# Antibody Fv variants against a bacterial four helix bundle protein

Target, a bacterial four helix bundle protein: MVTRFEDLVCWQEATSLAVEIYAVSRNGNFRQDFGFRDQLRRSAVSIASNIAEGKERETVPEFIRYLYIAKGSAGELKTQIIIAQQIGYVEQDCAKNLRQRVEKVSAMLGALIKTLKRK

Starting Fv (chains H: and L:, each numbered sequentially; target residues take no prefix): VH: EVQLQQSGPGLVKPSQTLSLTCAISGDSVDKLFIAWNWIRQSPSRGLEWLGRTYEGSRWKNDYAVSVKSRITINPDTSKNQFSLQLNSVTPEDTAVYYCARLPRDVIYVGGNIGFDVWGQGTMVTVSS VL: QAVVTQPASVSGSPGQSITISCTGTSSDVRYLDYVSWYQQHPGKAPKLIIYEVSKRPSGISYRFSGSKSGNTASLTISGLQAEDEANYYCSSGGKTASFGGGTKVTVL

Predicted complex (target, then binder):
């Protein structure tokens, strides 16, 4: 049976998160701060992109390497959400929700890595 | 040891809402890769999965097509429990209702390992 | 959504082996890796006896084994005993769960 990266739990969750980041950053002060908005969106997209690239690689060790890169991008995104709240671009409840979503995606990546290392 | 304890009324009048609660001990309702399910059983339909709630990056629900328009399953993290609400019940909803824990596959969407812990069951009769 | 079918009943004498089939649709081949089996005695909740096709939870007798071939999963009970008389259900994976209609096992 051939399994595609679209079937991965973490890829679907990371993709959904990136879509939400675009929605949140479309309005308000983000519209005029192109540099920060671009960084935020790039970090969000990179989570899903690195999962997909890792899955397309030939070996399990290479897949794990890309999953760690994806976790790194989740750390960047979480940091940017915290900054966005502190500079007033994102309301406190929205920022808390987004931060929790990023943390859950990062935990899913960790669980996948742990599972792959056992195999 | 994970245990599931059900509560709720055993008699519900037609057109009203069936409401049940499942309390969890030894695990957390928000545990990653665990889904919390409601399943019912009647002589005419056997075991019938109704739906589940679980937390991915957000709280999610999956509902059986047969009840999708009438069912709501909600988690309660503060009480470590989850509930079933089934609206507009008829005598055909008479069944034993079970809550059940379902570990999910960490890797692939849709991978369900098996209902490894069940509540004790609640007989619910829908009658005038 | 995966639909699975089981025979309505199977019987055997004490000490014999019996096999219960669980046949699904071929369109969801991946979900065949997540077939689980449940034993239910009258008045009791179902009990998980096999998961992931062939794995036994702690405390389940070696007399219960599972396998699959093509789009059919099988539960085999060897050394049939009176206590094995119960209803047995299979379930397949997927976004929505689906149970077979159940198989009544009778010990003659």
């Amino acid at each position: 049976m051939v399994t595609r990266f679209e079937d991965l739990v973490c890829w679907q969750e990371a993709t959904s998160l990136a879509v939400e980041i675009y929605a949140v950053s479309r309005n308000g002060n983000f519209r005029q701060d192109f540099g920060f908005r671009d960084q935020l969106r790039r970090s969000a997209v990179s989570i899903a992109s690195n999962i997909a690239e890792g899955k397309e690689r030939e070996t399990v060790p290479e897949f794990i390497r890309y999953l760690y890169i994806a976790k790194g991008s989740a750390g960047e995104l979480k940091t940017q959400i915290i900054i966005a709240q502190q500079i007033g671009y994102v309301e406190q409840d929205c920022a808390k929700n987004l931060r929790q979503r990023v943390e859950k995606v990062s935990a899913m990546l960790g669980a996948l890595i742990k599972t792959l290392k056992r195999k | 040891e994970v245990q599931l304890q059900q509560s709720g009324p055993g008699l519900v009048k037609p057109s009203q809402t069936l409401s049940l609660t499942c309390a969890i001990s030894g695990d957390s309702v928000d545990k990653l890769f665990i889904a919390w399910n409601w399943i019912r059983q009647s002589p005419s339909r056997g075991l019938e999965w109704l739906g589940r709630t679980y937390e991915g990056s957000r709280w999610k629900n999956d509902y059986a097509v047969s009840v999708k328009s009438r069912i709501t399953i909600n988690p309660d993290t503060s009480k470590n429990q989850f509930s079933l609400q089934l609206n507009s019940v008829t005598p055909e909803d008479t069944a034993v209702y079970y809550c059940a824990r379902l570990p999910r596959d960490v890797i692939y969407v849709g991978g369900n390992i098996g209902f490894d812990v069940w509540g004790q069951g609640t007989m619910v009769t829908v009658s005038s | 959504q995966a639909v699975v079918t089981q025979p309505a009943s199977v019987s055997g004498s004490p000490g014999q082996s019996i096999t219960i089939s669980c046949t699904g649709t071929s369109s969801d081949v991946r979900y065949l890796d997540y077939v689980s089996w449940y034993q239910q005695h009258p008045g009791k909740a179902p009990k998980l006896i096999i998961y992931e096709v062939s794995k036994r939870p702690s405390g389940i007798s070696y007399r219960f084994s599972g396998s699959k071939s093509g789009n059919t999963a099988s539960l085999t009970i060897s050394g049939l005993q009176a206590e094995d008389e119960a209803n047995y259900y299979c379930s397949s994976g997927g976004k929505t769960a689906s149970f077979g209609g159940g198989t009544k096992v009778t010990v003659l």

All structures and outcomes here are computed from models of the interface, not measured.

1. H:Gly56Leu changes a CDR-H2 glycine that only grazes Glu13, Lys104 and Met108. In silico, affinity is on par with the starting design, which stays. The leucine rests against Val9, Glu13 and Met108, while H:Arg58 trades its Glu20 salt bridge for a hydrogen bond to Ser16. The gains and the loss may cancel.

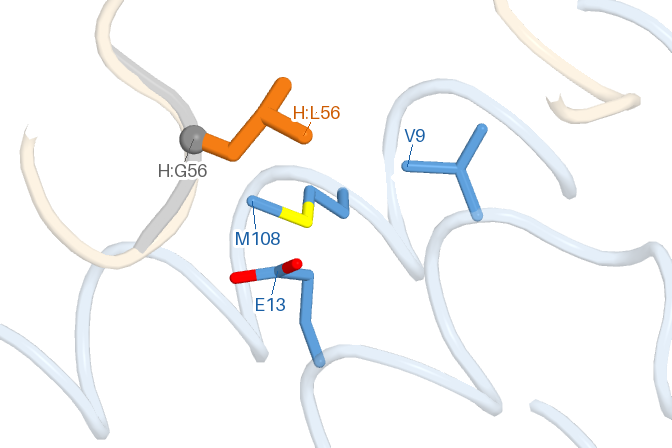
H:Gly56Leu with Val9, Glu13 and Met108, showing the old residue in gray, the new one in orange and target residues in blue. Here and below, any dashes link polar atoms that lie close in one sampled model; the discussion ignores those that don't recur across predictions.

2. H:Arg58Tyr replaces a CDR-H2 arginine that forms a salt bridge with Glu20 and lies against Arg101. With this change, the binder is predicted to bind more tightly, and the variant becomes the best design so far. Tyrosine keeps the Arg101 contact, H:Val106 gains Leu112, and H:Tyr108 loses Leu8. Relieving repulsion between the two arginines probably outweighs the lost salt bridge.

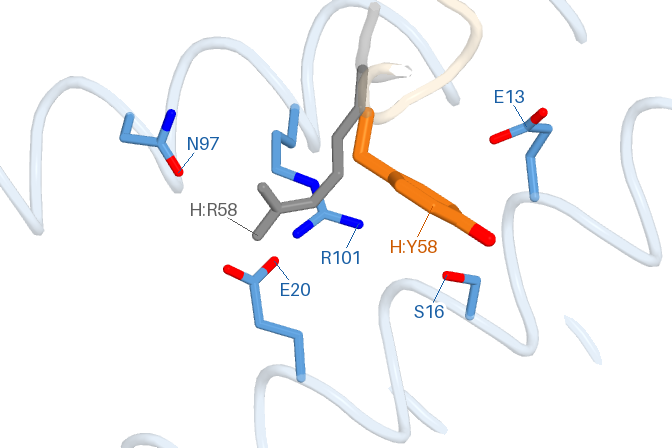
H:Arg58Tyr with Glu13, Ser16, Glu20, Asn97 and Arg101.

3. L:Arg30Gly removes a CDR-L1 side chain that pairs with Asp7. In the model, the binder ends up binding about as well as before, and the arginine stays. Glycine makes no lasting contact. H:Tyr108 gains Leu8 and a hydrogen bond to Thr3, while H:Val106 loses Leu112. The salt bridge may contribute little, or these shifts may compensate for it.

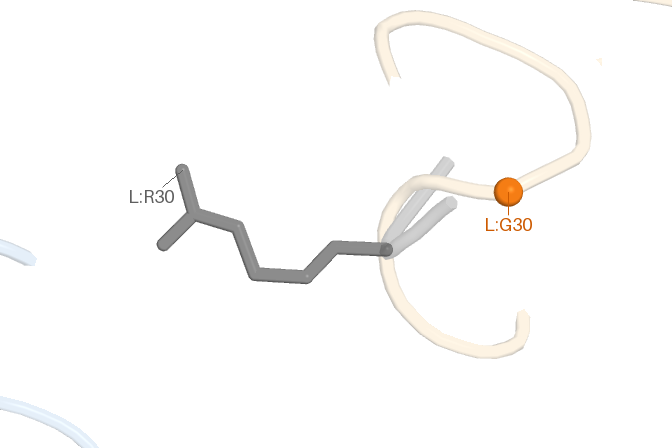
L:Arg30Gly, with the old binder laid onto the new pose and no target residue near enough to draw.

4. H:Glu55Gln/H:Ile107Met changes two loops. The CDR-H2 glutamate forms a salt bridge with Lys104; the CDR-H3 isoleucine touches Val2, Leu112 and Thr115 and shares a backbone hydrogen bond with Val9. The predicted verdict for binding is improvement, and both changes are carried forward. Glutamine still touches Lys104, without the salt bridge. Methionine keeps the backbone bond and contacts Leu8, Phe63 and Leu112. H:Tyr108 regains Leu8, and H:Leu32 loses Ala107. Flexible methionine may fit this hydrophobic patch better, but neither change is tested alone.

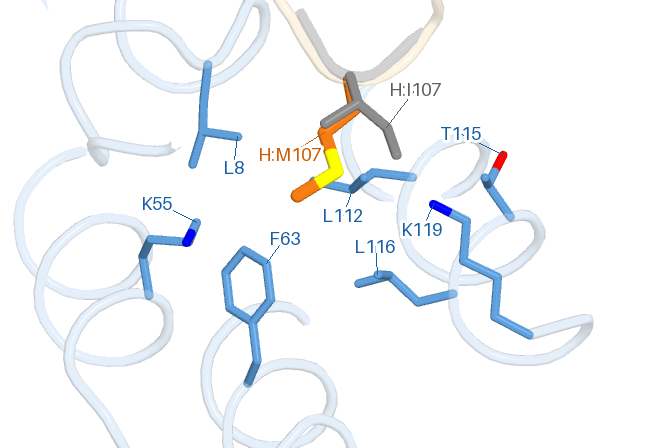
H:Ile107Met with Leu8, Phe63, Leu112, Thr115 and neighboring target residues.

5. H:Tyr108Leu replaces a CDR-H3 ring lying across Met1, Thr3, Asp7 and Leu8. Scored against the target, the variant shows about the same predicted affinity and is not kept. Leucine touches Val2 instead, and L:Val29 picks up Met1. The target's N-terminal loop seems able to accept a different hydrophobic packing arrangement.

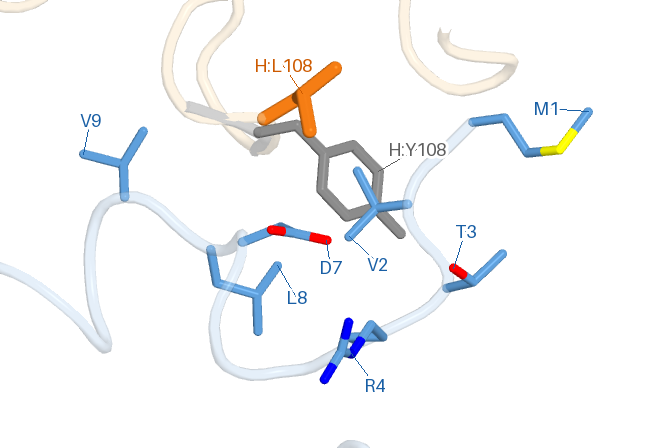
H:Tyr108Leu with Met1, Val2, Thr3, Asp7, Leu8 and their neighbors.

6. H:Val109Phe enlarges a CDR-H3 valine that sits against Asp7, Val9 and Gln12 and bonds backbone to backbone with Asp7. The modelled complex is less tightly bound than the best design so far, so valine stays. Phenylalanine keeps the backbone bond but packs against Gln12 alone, while H:Gln55 gains a hydrogen bond to Lys104. The ring is probably too bulky to settle where valine does.

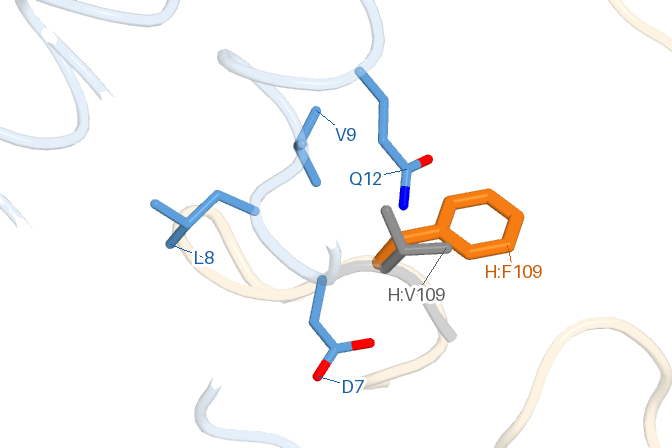
H:Val109Phe with Asp7, Leu8, Val9 and Gln12.

7. H:Gln55Tyr replaces the CDR-H2 glutamine resting on Lys104. In silico, affinity declines relative to the best design so far, and the change is dropped. Tyrosine also touches Lys104, but H:Ser57 no longer packs against Glu13. The larger ring may disturb the loop's fit without finding a new partner.

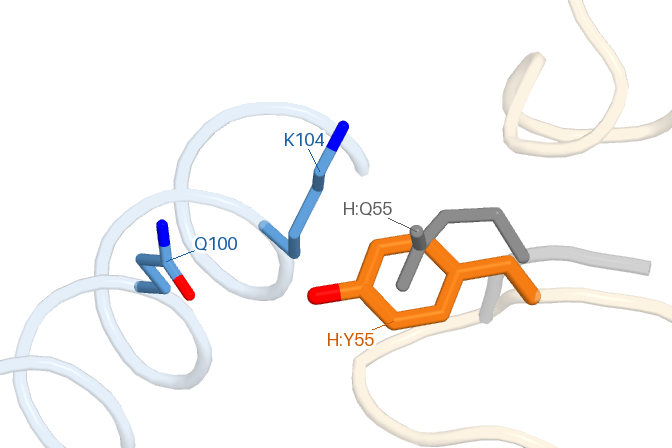
H:Gln55Tyr with Gln100 and Lys104.

8. H:Val109Glu/L:Arg30Ile changes the valine that contacts Asp7, Val9 and Gln12, and the arginine that touches Met1 and pairs with Asp7. With both changes, the binder is predicted to bind far less tightly, and neither is kept. Glutamate retains only the Asp7 backbone bond and the Gln12 contact, while isoleucine touches Val2. Placing a negative charge beside Asp7 while removing a positive one is a likely cause. Variants 3 and 6 cast more suspicion on H:109, though they do not isolate either change.

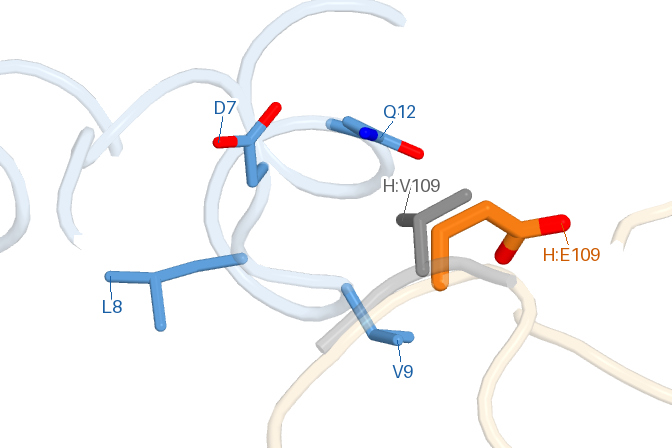
H:Val109Glu with Asp7, Leu8, Val9 and Gln12.

9. H:Lys60Phe replaces the CDR-H2 lysine that forms a salt bridge with Glu13. The computed verdict for binding is impairment, so lysine stays. Phenylalanine lies against Glu13, and H:Ser57 loses its packing there. A nonpolar ring is probably a poor substitute for a positive charge next to this carboxylate.

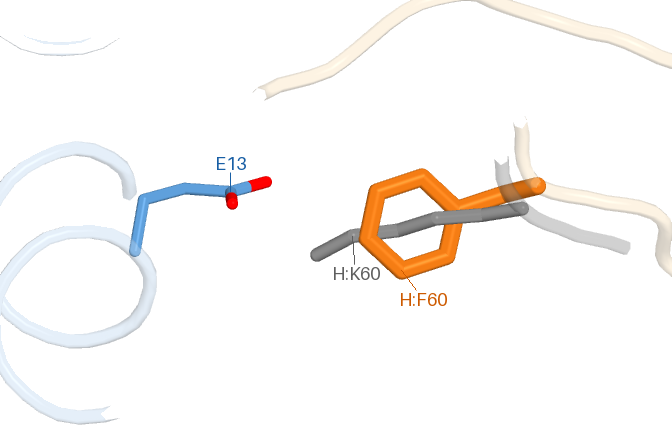
H:Lys60Phe with Glu13.

10. H:Tyr108Ser/L:Asp33Tyr changes the tyrosine covering Met1, Thr3, Asp7 and Leu8, and a CDR-L1 aspartate touching Met1. Scored against the target, the variant shows a loss in predicted affinity and is set aside. Serine only skims Val2, Asp7 and Val9, the new tyrosine hardly reaches Met1, and L:Arg30 loses its Asp7 salt bridge. Since leucine is tolerated at H:108, serine may simply be too small, although the light chain change could also contribute.

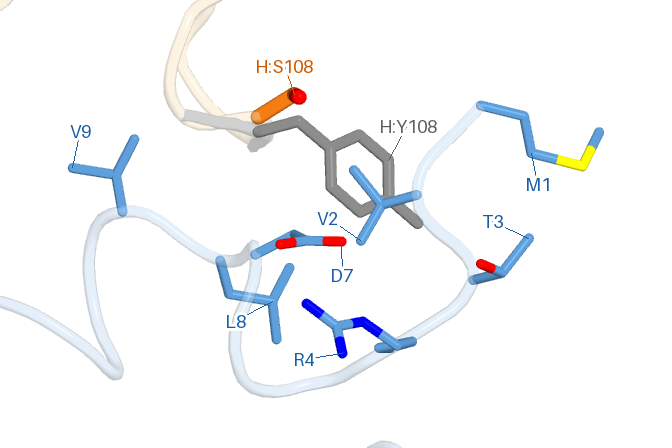
H:Tyr108Ser with Met1, Val2, Thr3, Arg4, Asp7, Leu8 and Val9.

11. H:Gly110Tyr adds a side chain at a CDR-H3 position with no stable target contact. The modelled complex is more tightly bound than the best design so far, and the change is carried forward. The tyrosine rests against Asp7. It likely extends the interface beside H:Val109 at no cost to other contacts.

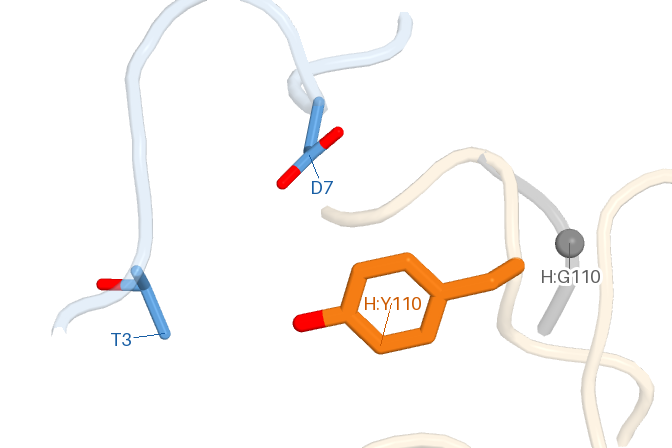
H:Gly110Tyr with Thr3 and Asp7.

12. H:Met107Pro/H:Tyr108Gln changes adjacent CDR-H3 residues. Methionine touches Leu8 and Leu112 and bonds to the Val9 backbone; tyrosine contacts Thr3, Asp7 and Leu8, with a hydrogen bond to Thr3. In silico, affinity falls far below that of the best design so far, and both changes are dropped. The model cannot place this variant reliably, so no new contacts can explain the result. Proline lacks an amide hydrogen and restricts the backbone, which could break the pairing with Val9, but its effect cannot be separated from glutamine's.

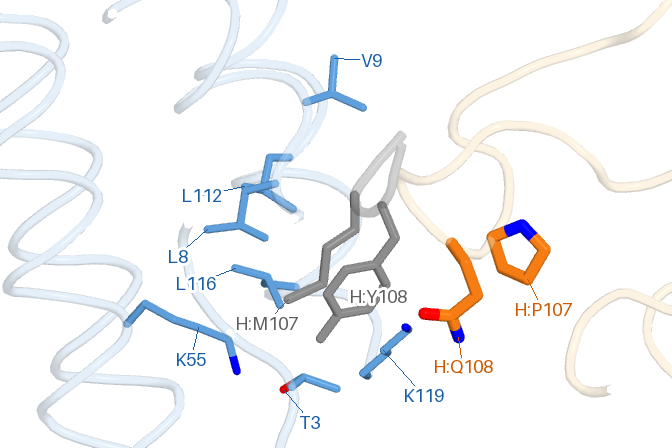
H:Met107Pro/H:Tyr108Gln laid onto the earlier design's pose, with Thr3, Leu8, Val9, Leu112 and nearby target residues.

13. H:Phe33Ser/H:Asp105Ser replaces a CDR-H1 ring seated on Met108 and Ala111, and a CDR-H3 aspartate that just brushes Val9. In the model, the binder ends up binding far worse, and neither change is kept. H:Ser33 makes no lasting contact, and H:Ser105 remains marginal. H:Gln55 loses Lys104, H:Val106 loses Leu112 and H:Met107 loses Leu8, while L:Tyr34 gains Met1. Losing the aromatic ring plausibly loosens the wider interface, though the aspartate may also help shape CDR-H3.

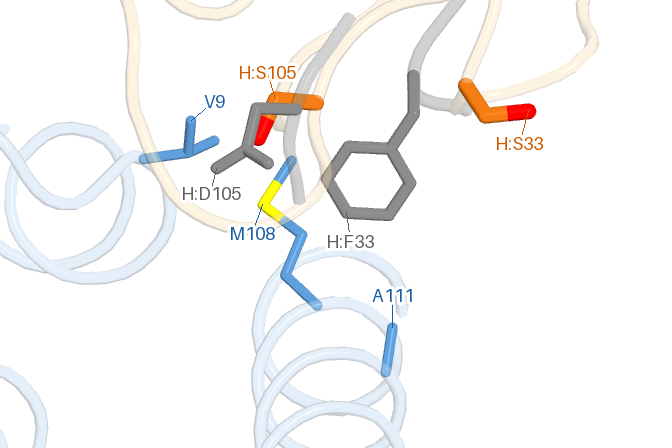
H:Phe33Ser/H:Asp105Ser with Val9, Met108 and Ala111.

14. L:Val29Ile enlarges a CDR-L1 residue with no persistent target contact. With this change, the binder is predicted to bind about as tightly, and valine stays. Isoleucine does not engage the target either, which probably explains the lack of effect.

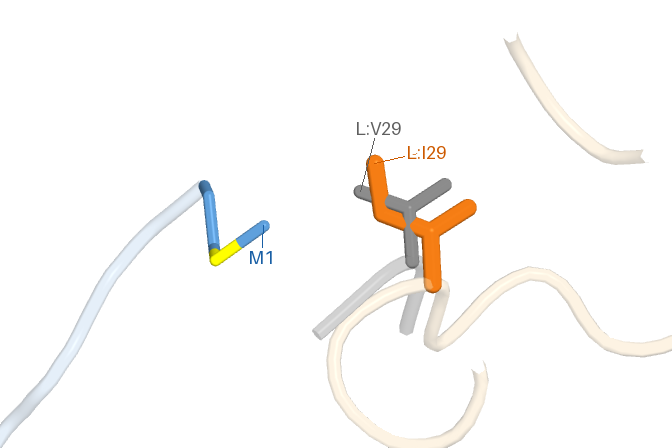
L:Val29Ile with Met1.

The best design overall is variant 11, carrying H:Glu55Gln/H:Arg58Tyr/H:Ile107Met/H:Gly110Tyr. Its predicted binding is far better than that of the starting design, and its interface is modelled with confidence.

Final sequence: VH: EVQLQQSGPGLVKPSQTLSLTCAISGDSVDKLFIAWNWIRQSPSRGLEWLGRTYQGSYWKNDYAVSVKSRITINPDTSKNQFSLQLNSVTPEDTAVYYCARLPRDVMYVYGNIGFDVWGQGTMVTVSS VL: QAVVTQPASVSGSPGQSITISCTGTSSDVRYLDYVSWYQQHPGKAPKLIIYEVSKRPSGISYRFSGSKSGNTASLTISGLQAEDEANYYCSSGGKTASFGGGTKVTVL

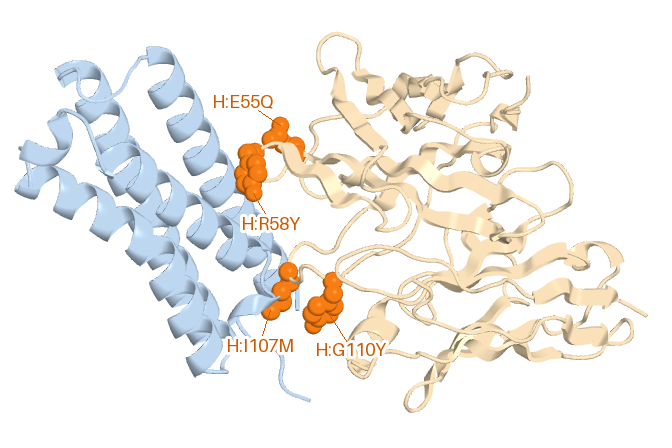
The whole final complex, with the target in pale blue, the binder in pale orange and side chains that differ from the start as orange spheres.

Against this target, the predictions favor a CDR-H3 whose backbone pairs with Val9 and Asp7 through H:107 and H:109. They favor hydrophobic side chains facing Leu8, Met108, Ala111 and Leu112, supplied here by H:Leu32, H:Phe33, H:Val106 and H:Met107, although none is tested alone. Near Asp7, they prefer a sizeable residue at H:108 (tyrosine or leucine), compact valine at H:109 and tyrosine over glycine at H:110. In CDR-H2, they favor neutral H:Tyr58 against Arg101 and positive H:Lys60 against Glu13, with H:Ser57 hydrogen bonding to both target residues and H:Gln55 beside Lys104. The single light chain changes make little predicted difference.

The predictions disfavor a positive charge beside Arg101 and aromatic rings at H:55, H:60 or H:109. On the less certain evidence of paired changes, they also argue against an acid at H:109, proline at H:107 and small polar replacements for H:Phe33 or H:Tyr108.